The starting design was a nanobody modelled against a PadR-family transcription regulator domain from Bacillota.

Target: MPREQFQNLTEPMYYILISLIEERCGVDIMASVEEISKGRVKVGPGTLYALLGRFEKEGIIRETEVVGRKRSYIITNKGLEILKDEYNRLILLVEDGKSFLGGYNNGIGK

Starting nanobody: DVQLQASGGGSVQAGGSLRLSCVASQNLSGFGLVGWYRQVPGSQRERVALIVFDNPNYAGSVEGRFTISRDNAKNSIYLQMNNLKPEDSAVYYCRANDDHNYWGQGTQVTVSS

Predicted structure:
């Protein structure tokens, strides 16, 4: 039997959760993801709403208000923990590669 | 539900200082995120400073001038604002988030040049 099942955040998931540190509706989430990632990550509506539904079911985000057909979301404490854990995982990956792949300038990499 | 009461706003000359306070109706220790936002009429509310768990972060326009802190024993969130500029004039709102997102009623800050 599997010892443990877990899932790292995909890149779109990571940026969606960062964008939901602020309360946002779907259109604003897509705009925020593109802005935070400096154009590197773009999320379409279909993918976005599938992920929002999954995040909501898992308690990672919650819906805050429904005005007509417009829904807004915000990250929960559970979502913040997942986001922090992923951030720390990424730091460890960078640190593991630092001695071989570290940058020049400022004398950081050796 | 949690109620947040913001205070400490007022009028000040450019270069001056103000300290905003936000008192919660119950213990804040379980809140993973607390912070301060501001809003100028006609614009969207913008982040000024947040504490996510133990890590503060600041909008670039206020970094080095503003300091956010929390005192869980007093159920309070603070914003120390130094070297104030006219562009800092706004209504300032405190925020606290656990699985629900709570906002204070706001306190007006007006900075004269």
């Amino acid at each position: 039997m599997p010892r443990e099942q877990f899932q790292n955040l995909t890149e779109p998931m990571y940026y969606i959760l960062i964008s939901l540190i602020e309360e946002r509706c779907g259109v604003d989430i897509m705009a925020s993801v593109e802005e935070i990632s400096k154009g590197r990550v773009k999320v379409g509506p279909g993918t976005l709403y599938a992920l929002l539904g999954r995040f909501e079911k898992e308690g990672i985000i919650r819906e805050t208000e429904v005005v007509g057909r417009k829904r807004s979301y915000i990250i929960t404490n559970k979502g913040l923990e997942i986001l922090k854990d992923e951030y720390n995982r990424l730091i460890l990956l960078v640190e593991d590669g630092k001695s071989f792949l570290g940058g020049y300038n400022n004398g950081i990499g050796k | 539900d949690v109620q947040l009461q913001a205070s400490g706003g007022g009028s000040v000359q450019a270069g001056g200082s103000l300290r905003l306070s936000c008192v919660a109706s119950q213990n804040l220790s379980g809140f993973g995120l607390v912070g301060w936002y501001r809003q100028v009429p006609g614009s969207q509310r913008e982040r000024v400073a947040l504490i996510v768990f133990d890590n503060p972060n600041y909008a670039g326009s206020v970094e080095g001038r503003f300091t956010i802190s929390r005192d869980n024993a007093k159920n309070s969130i603070y914003l120390q604002m130094n070297n104030l500029k006219p562009e800092d004039s706004a209504v300032y709102y405190c925020r606290a988030n656990d699985d629900h997102n709570y906002w204070g009623q706001g306190t007006q800050v007006t900075v004269s040049s």

Numbering runs sequentially along each chain, rather than by an antibody scheme. In CDR1, the backbones of G30 and G32 hydrogen-bonded to target N77, while F53 in CDR2 lay against the helix bearing L80, E81 and K84. Framework Y37 and CDR3 R95 held target E22, and CDR3 residues 97 to 101 ran along target R62, I74, I75 and N77. All structures and binding changes here were computed, with none measured in the lab.

## G32->V and N97->Y

With G32->V and N97->Y together, predicted affinity came out flat. V32 traded the hydrogen bond to target N77 for contact with L80, and Y97 kept the bond to the I75 backbone while leaning on I74. Elsewhere, gains and losses may have cancelled: binder R47 paired with E22, for example, but R95 released the I21 backbone. The start remained the working design.

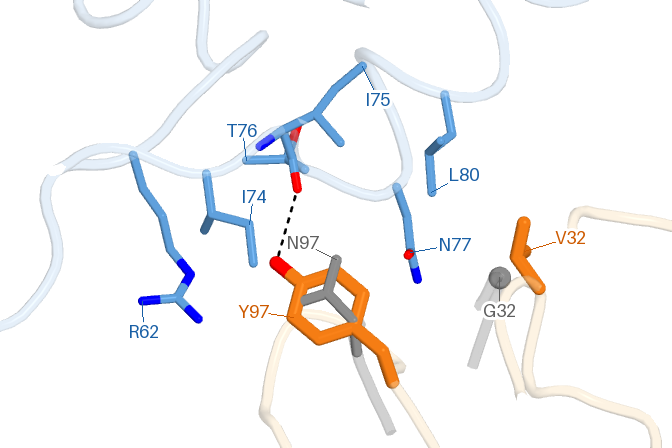
N97->Y and G32->V near target R62, I74 to N77 and L80, with old side chains gray, new ones orange and target residues blue. In every panel, a dashed line is a polar contact in that particular model; the discussion ignores those that don't recur across predictions.

## G30->A

Consider G30->A: relative to the working design, it neither raised nor lowered predicted affinity. Alanine made the same backbone hydrogen bond to target N77, and its methyl added no contact. It was not kept.

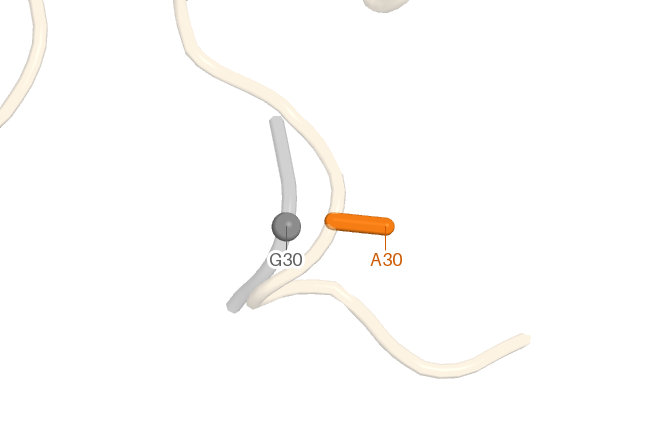
G30->A, with no target residue close enough to draw.

## R95->L

R95->L seemed to diminish predicted affinity sharply. Arginine had formed a salt bridge with target E22 and a hydrogen bond to the I21 backbone. A leucine side chain can do neither, which probably explains why the mutant could not be placed reliably. R95 stayed.

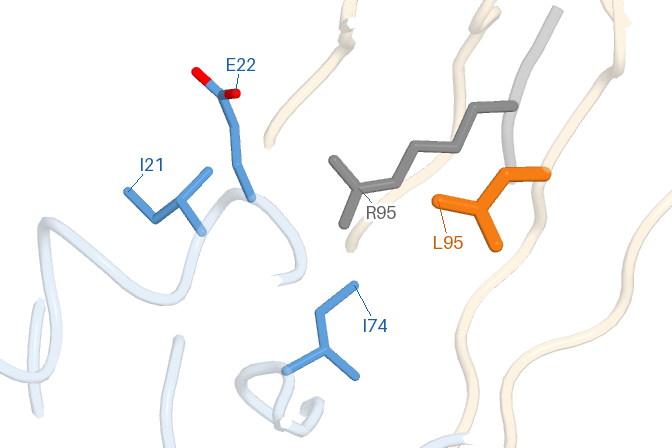
R95->L beside target I21, E22 and I74.

## G30->R and L50->K

For G30->R with L50->K, the computed affinity went far down. G30 had bonded to target N77, and L50 had grazed I21 and E22. With two new positive charges, no dependable pose emerged, and neither substitution could be blamed individually. Both were dropped.

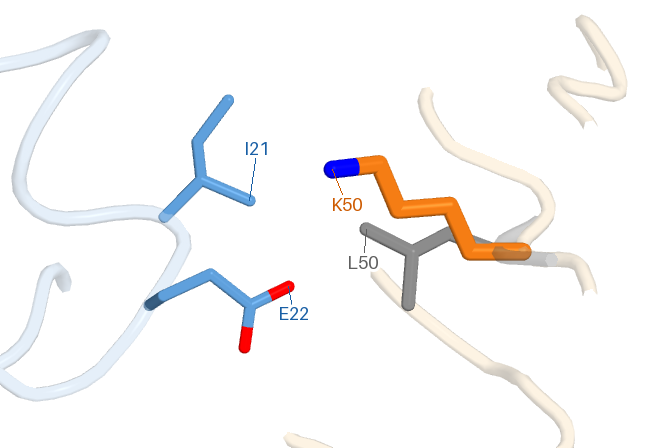
L50->K beside target I21 and E22.

## G32->Y

Against the working design, G32->Y raised predicted affinity. Glycine had offered only a backbone bond to target N77. Tyrosine instead lay across N77, L80 and E81 and hydrogen-bonded to E81, while binder R47 gained a salt bridge to E22. A ring with a polar tip plausibly suited this partly greasy, partly charged helix face. The mutant became the working design.

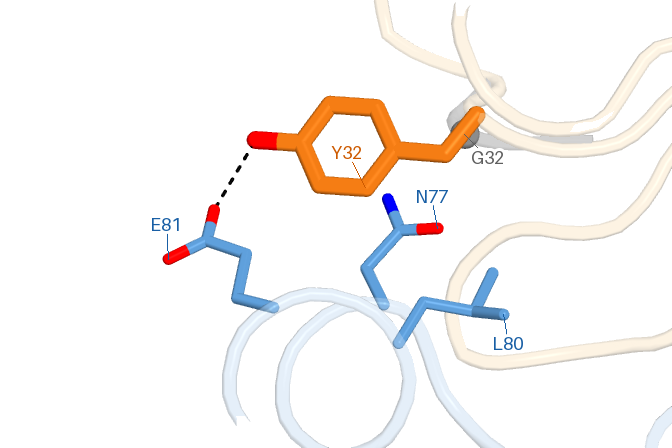
G32->Y with target N77, L80 and E81.

## N101->E

N101->E appeared to cut modelled affinity severely. Asparagine had rested against target I74, whereas the glutamate mutant had no trustworthy pose. A negative charge beside that hydrophobic residue and near target E23 may have been costly, even with R62 nearby. N101 was retained.

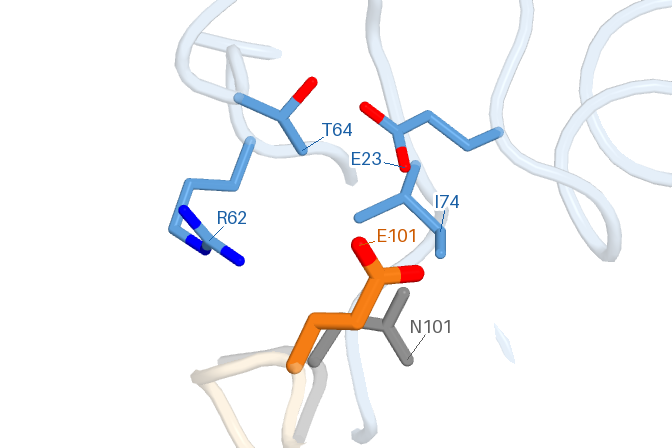
N101->E laid onto the earlier pose, near target E23, R62, T64 and I74.

## L50->G

The prediction for L50->G was lower affinity. Leucine had only brushed target I21 and E22, but glycine made no stable contact, and binder L33 lost its hold on target L80. L50 may therefore have helped support neighbouring binder residues, and it stayed.

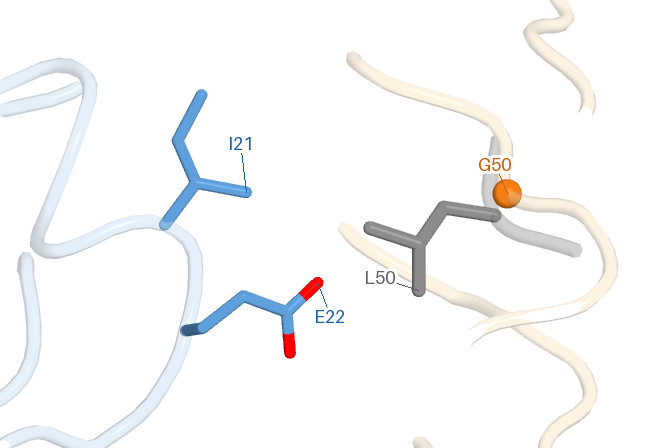
L50->G near target I21 and E22.

## G30->D

Take G30->D: expected affinity was neither higher nor lower. The backbone bond to target N77 persisted and the carboxylate found no partner, suggesting that the side chain pointed away from the target. The substitution was set aside.

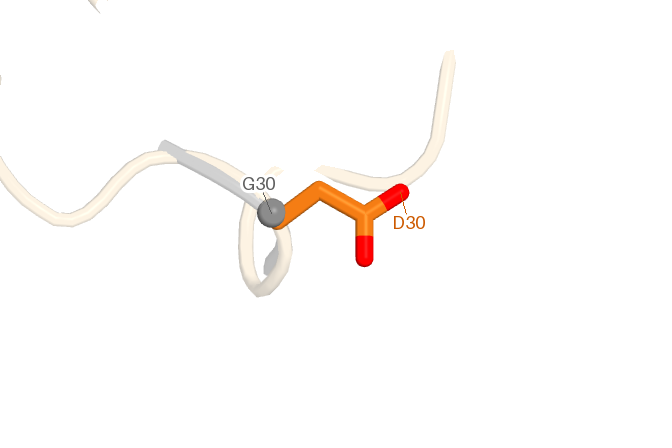
G30->D, with no target residue within drawing range.

## L50->Y and D98->S

L50->Y with D98->S seemed to leave predicted affinity intact. Y50 settled against target I21, but S98 only skimmed I75, T76 and N77, losing the backbone-to-backbone bond D98 had made with N77. Binder Y32 gained a backbone bond to N77, while R47 lost its salt bridge to E22. The pair was not carried forward.

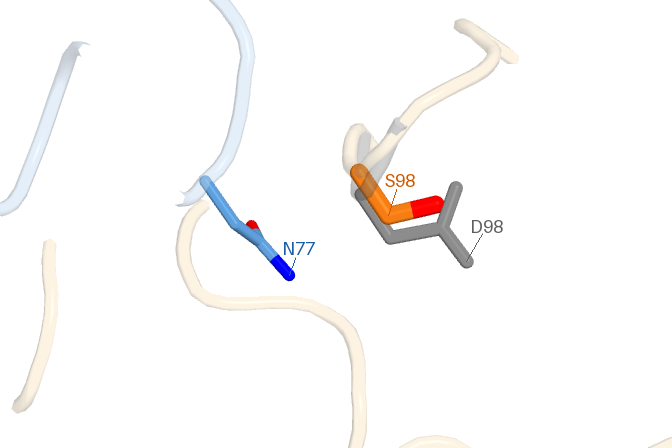
D98->S beside target N77.

## N97->V

For N97->V, computed affinity fell steeply. Asparagine had hydrogen-bonded to the backbone of target I75, and the valine mutant lacked a credible pose. Tyrosine had preserved that bond in an earlier double mutant, so bulk alone was an unlikely cause. Valine's branching next to the backbone may have distorted the loop. N97 stayed.

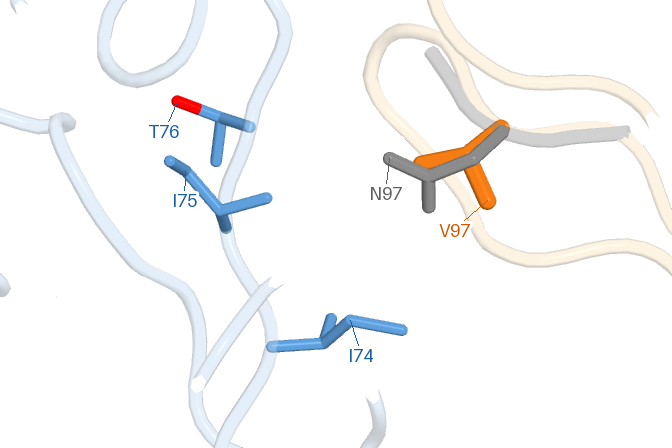
N97->V laid onto the earlier pose, beside target I74, I75 and T76.

## G30->I and D98->S

Consider G30->I with D98->S: predicted affinity rose over the working design. Both positions kept their backbone bonds to target N77, and binder Y32 added its own. Neither new side chain gained a contact, so a subtle adjustment of the loops was a possible cause. Neither substitution was tested alone, and both entered the working design.

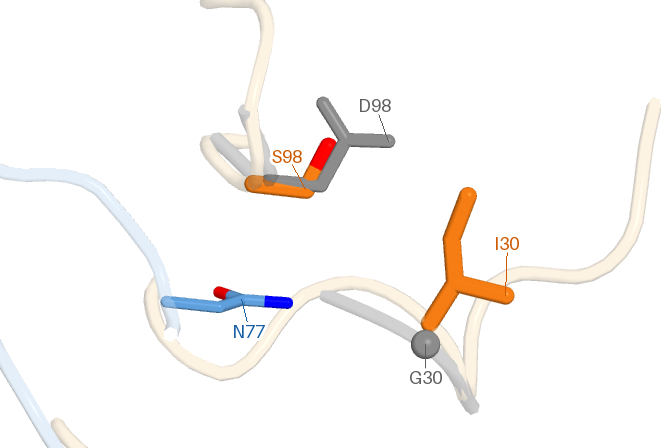
D98->S and G30->I with target N77.

## Y32->N

Y32->N appeared to weaken modelled binding. Asparagine kept the backbone bond and side-chain contact with target N77, but lost the tyrosine's contacts with L80 and E81, including the E81 hydrogen bond. This supported the idea that reach across the helix mattered. Y32 was retained.

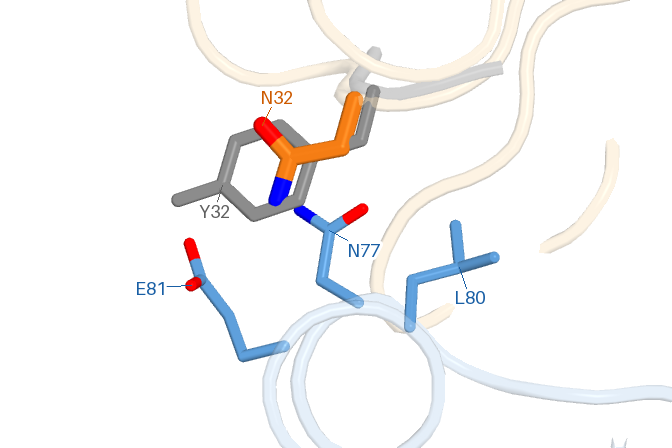
Y32->N with target N77, L80 and E81.

## N101->L

With N101->L, predicted affinity stayed level. Where asparagine had sat against target I74, leucine only grazed it, along with E23, R62 and T64. Binder N97 picked up I74 and R47 met E22, perhaps offsetting losses that included the R95 salt bridge and L33's contact with L80. The mutant was not adopted.

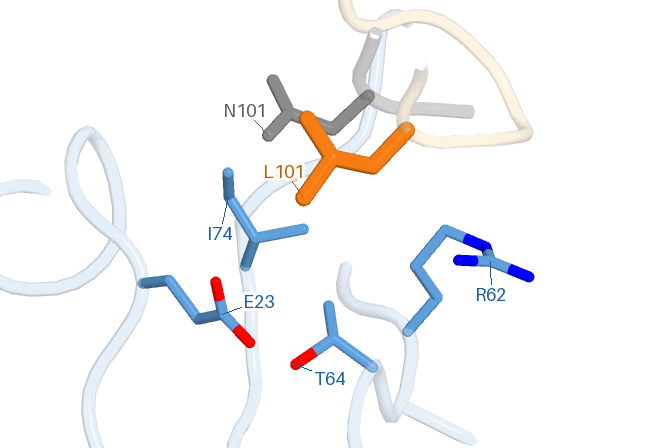
N101->L near target E23, R62, T64 and I74.

## S29->D

Relative to the working design, S29->D neither raised nor lowered computed affinity. Neither serine nor aspartate made a lasting target contact from this CDR1 position, so the charge probably faced solvent. S29 stayed.

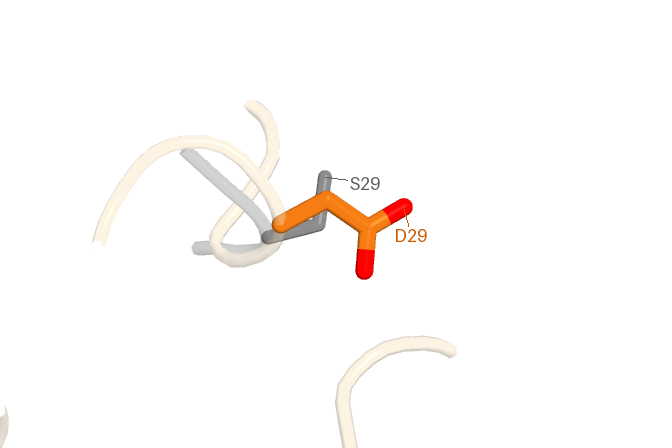
S29->D, with no target residue near enough to show.

## D99->I

D99->I seemed to reduce predicted affinity drastically, leaving no reliable pose. The aspartate had bonded to target R62 through its backbone, which isoleucine could in principle also do, so that contact did not explain the loss. Its charge near R62, or its influence on loop shape, may have mattered. D99 was kept.

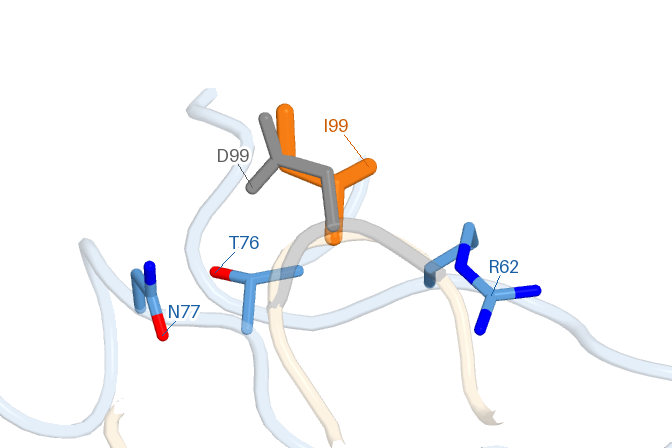
D99->I laid onto the earlier pose, near target R62, T76 and N77.

## V52->I

For V52->I, predicted affinity went up. Valine in CDR2 had only just reached target L80, whereas isoleucine nestled against both L80 and I21. The extra carbon probably filled space between those hydrophobic side chains. This mutant became the working design.

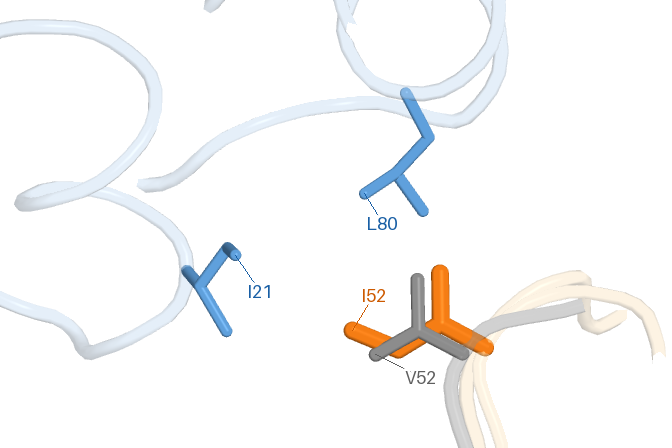
V52->I with target I21 and L80.

## D99->L

Take D99->L: expected affinity dropped far below that of the working design. The backbone bond to target R62 again gave way to an uncertain pose. Since leucine fared like isoleucine, branching next to the backbone seemed a less likely cause than replacing a small acidic residue with a greasy one. D99 stayed.

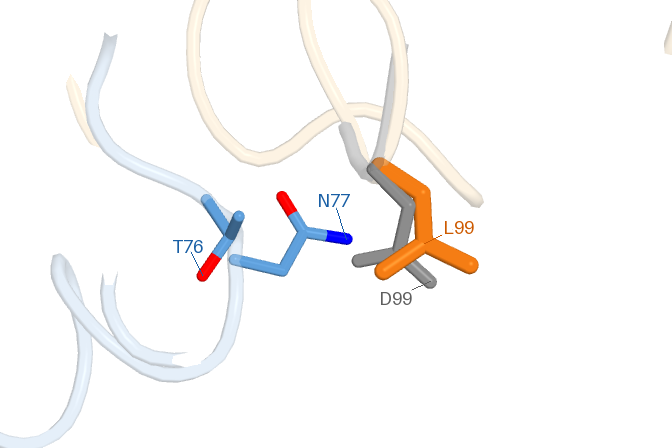
D99->L laid onto the earlier pose, near target T76 and N77.

## I52->L

I52->L appeared to diminish predicted affinity. Leucine held target L80 but lost I21, although binder Y32 gained contact with L80. The two isomers are equal in size, so isoleucine's shape was probably what let it span both residues. I52 was retained.

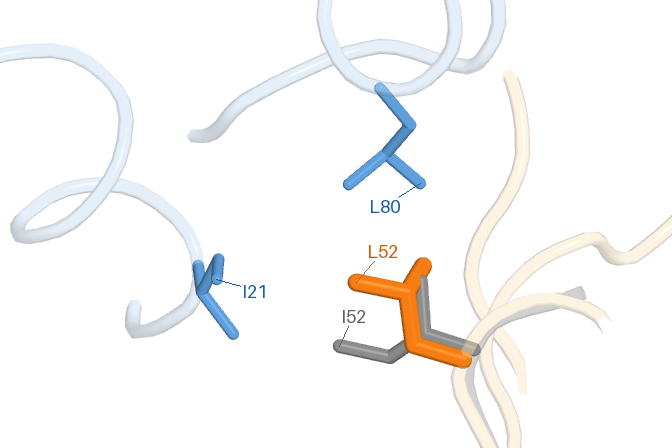
I52->L with target I21 and L80.

## The final design

The best design carried G30->I, G32->Y, V52->I and D98->S. It had a confidently modelled interface and was predicted to bind far better than the start.

Final nanobody: DVQLQASGGGSVQAGGSLRLSCVASQNLSIFYLVGWYRQVPGSQRERVALIIFDNPNYAGSVEGRFTISRDNAKNSIYLQMNNLKPEDSAVYYCRANSDHNYWGQGTQVTVSS

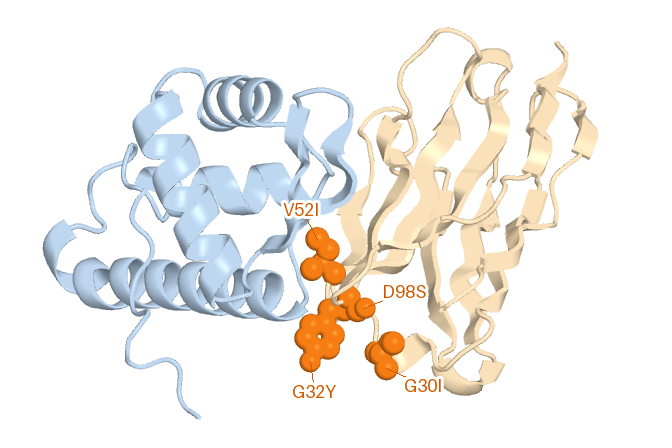
The final complex, with the target pale blue, the binder pale orange and side chains that differ from the start as orange spheres.

## What the predictions favored

On the target's helical face, the predictions favored tyrosine at binder position 32, reaching from N77 to E81, and isoleucine at 52, bridging I21 and L80. Binder L33 and F53 also covered this face, though neither was varied. Target E22 was held by binder Y37 and R95, and the predictions favored keeping that arginine.

Target N77 took backbone bonds from binder positions 30, 32 and 98. Position 30 tolerated varied side chains, and I30 with S98 was favored as a pair. Along the target's strands, the models supported keeping N97 at the I75 backbone, D99 at R62 and an uncharged residue at 101 near I74.

The substitutions to avoid, on these predictions, were leucine at 95, valine at 97, isoleucine or leucine at 99, glutamate at 101 and the R30/K50 combination. Smaller penalties came from glycine at 50, asparagine at 32 and leucine at 52.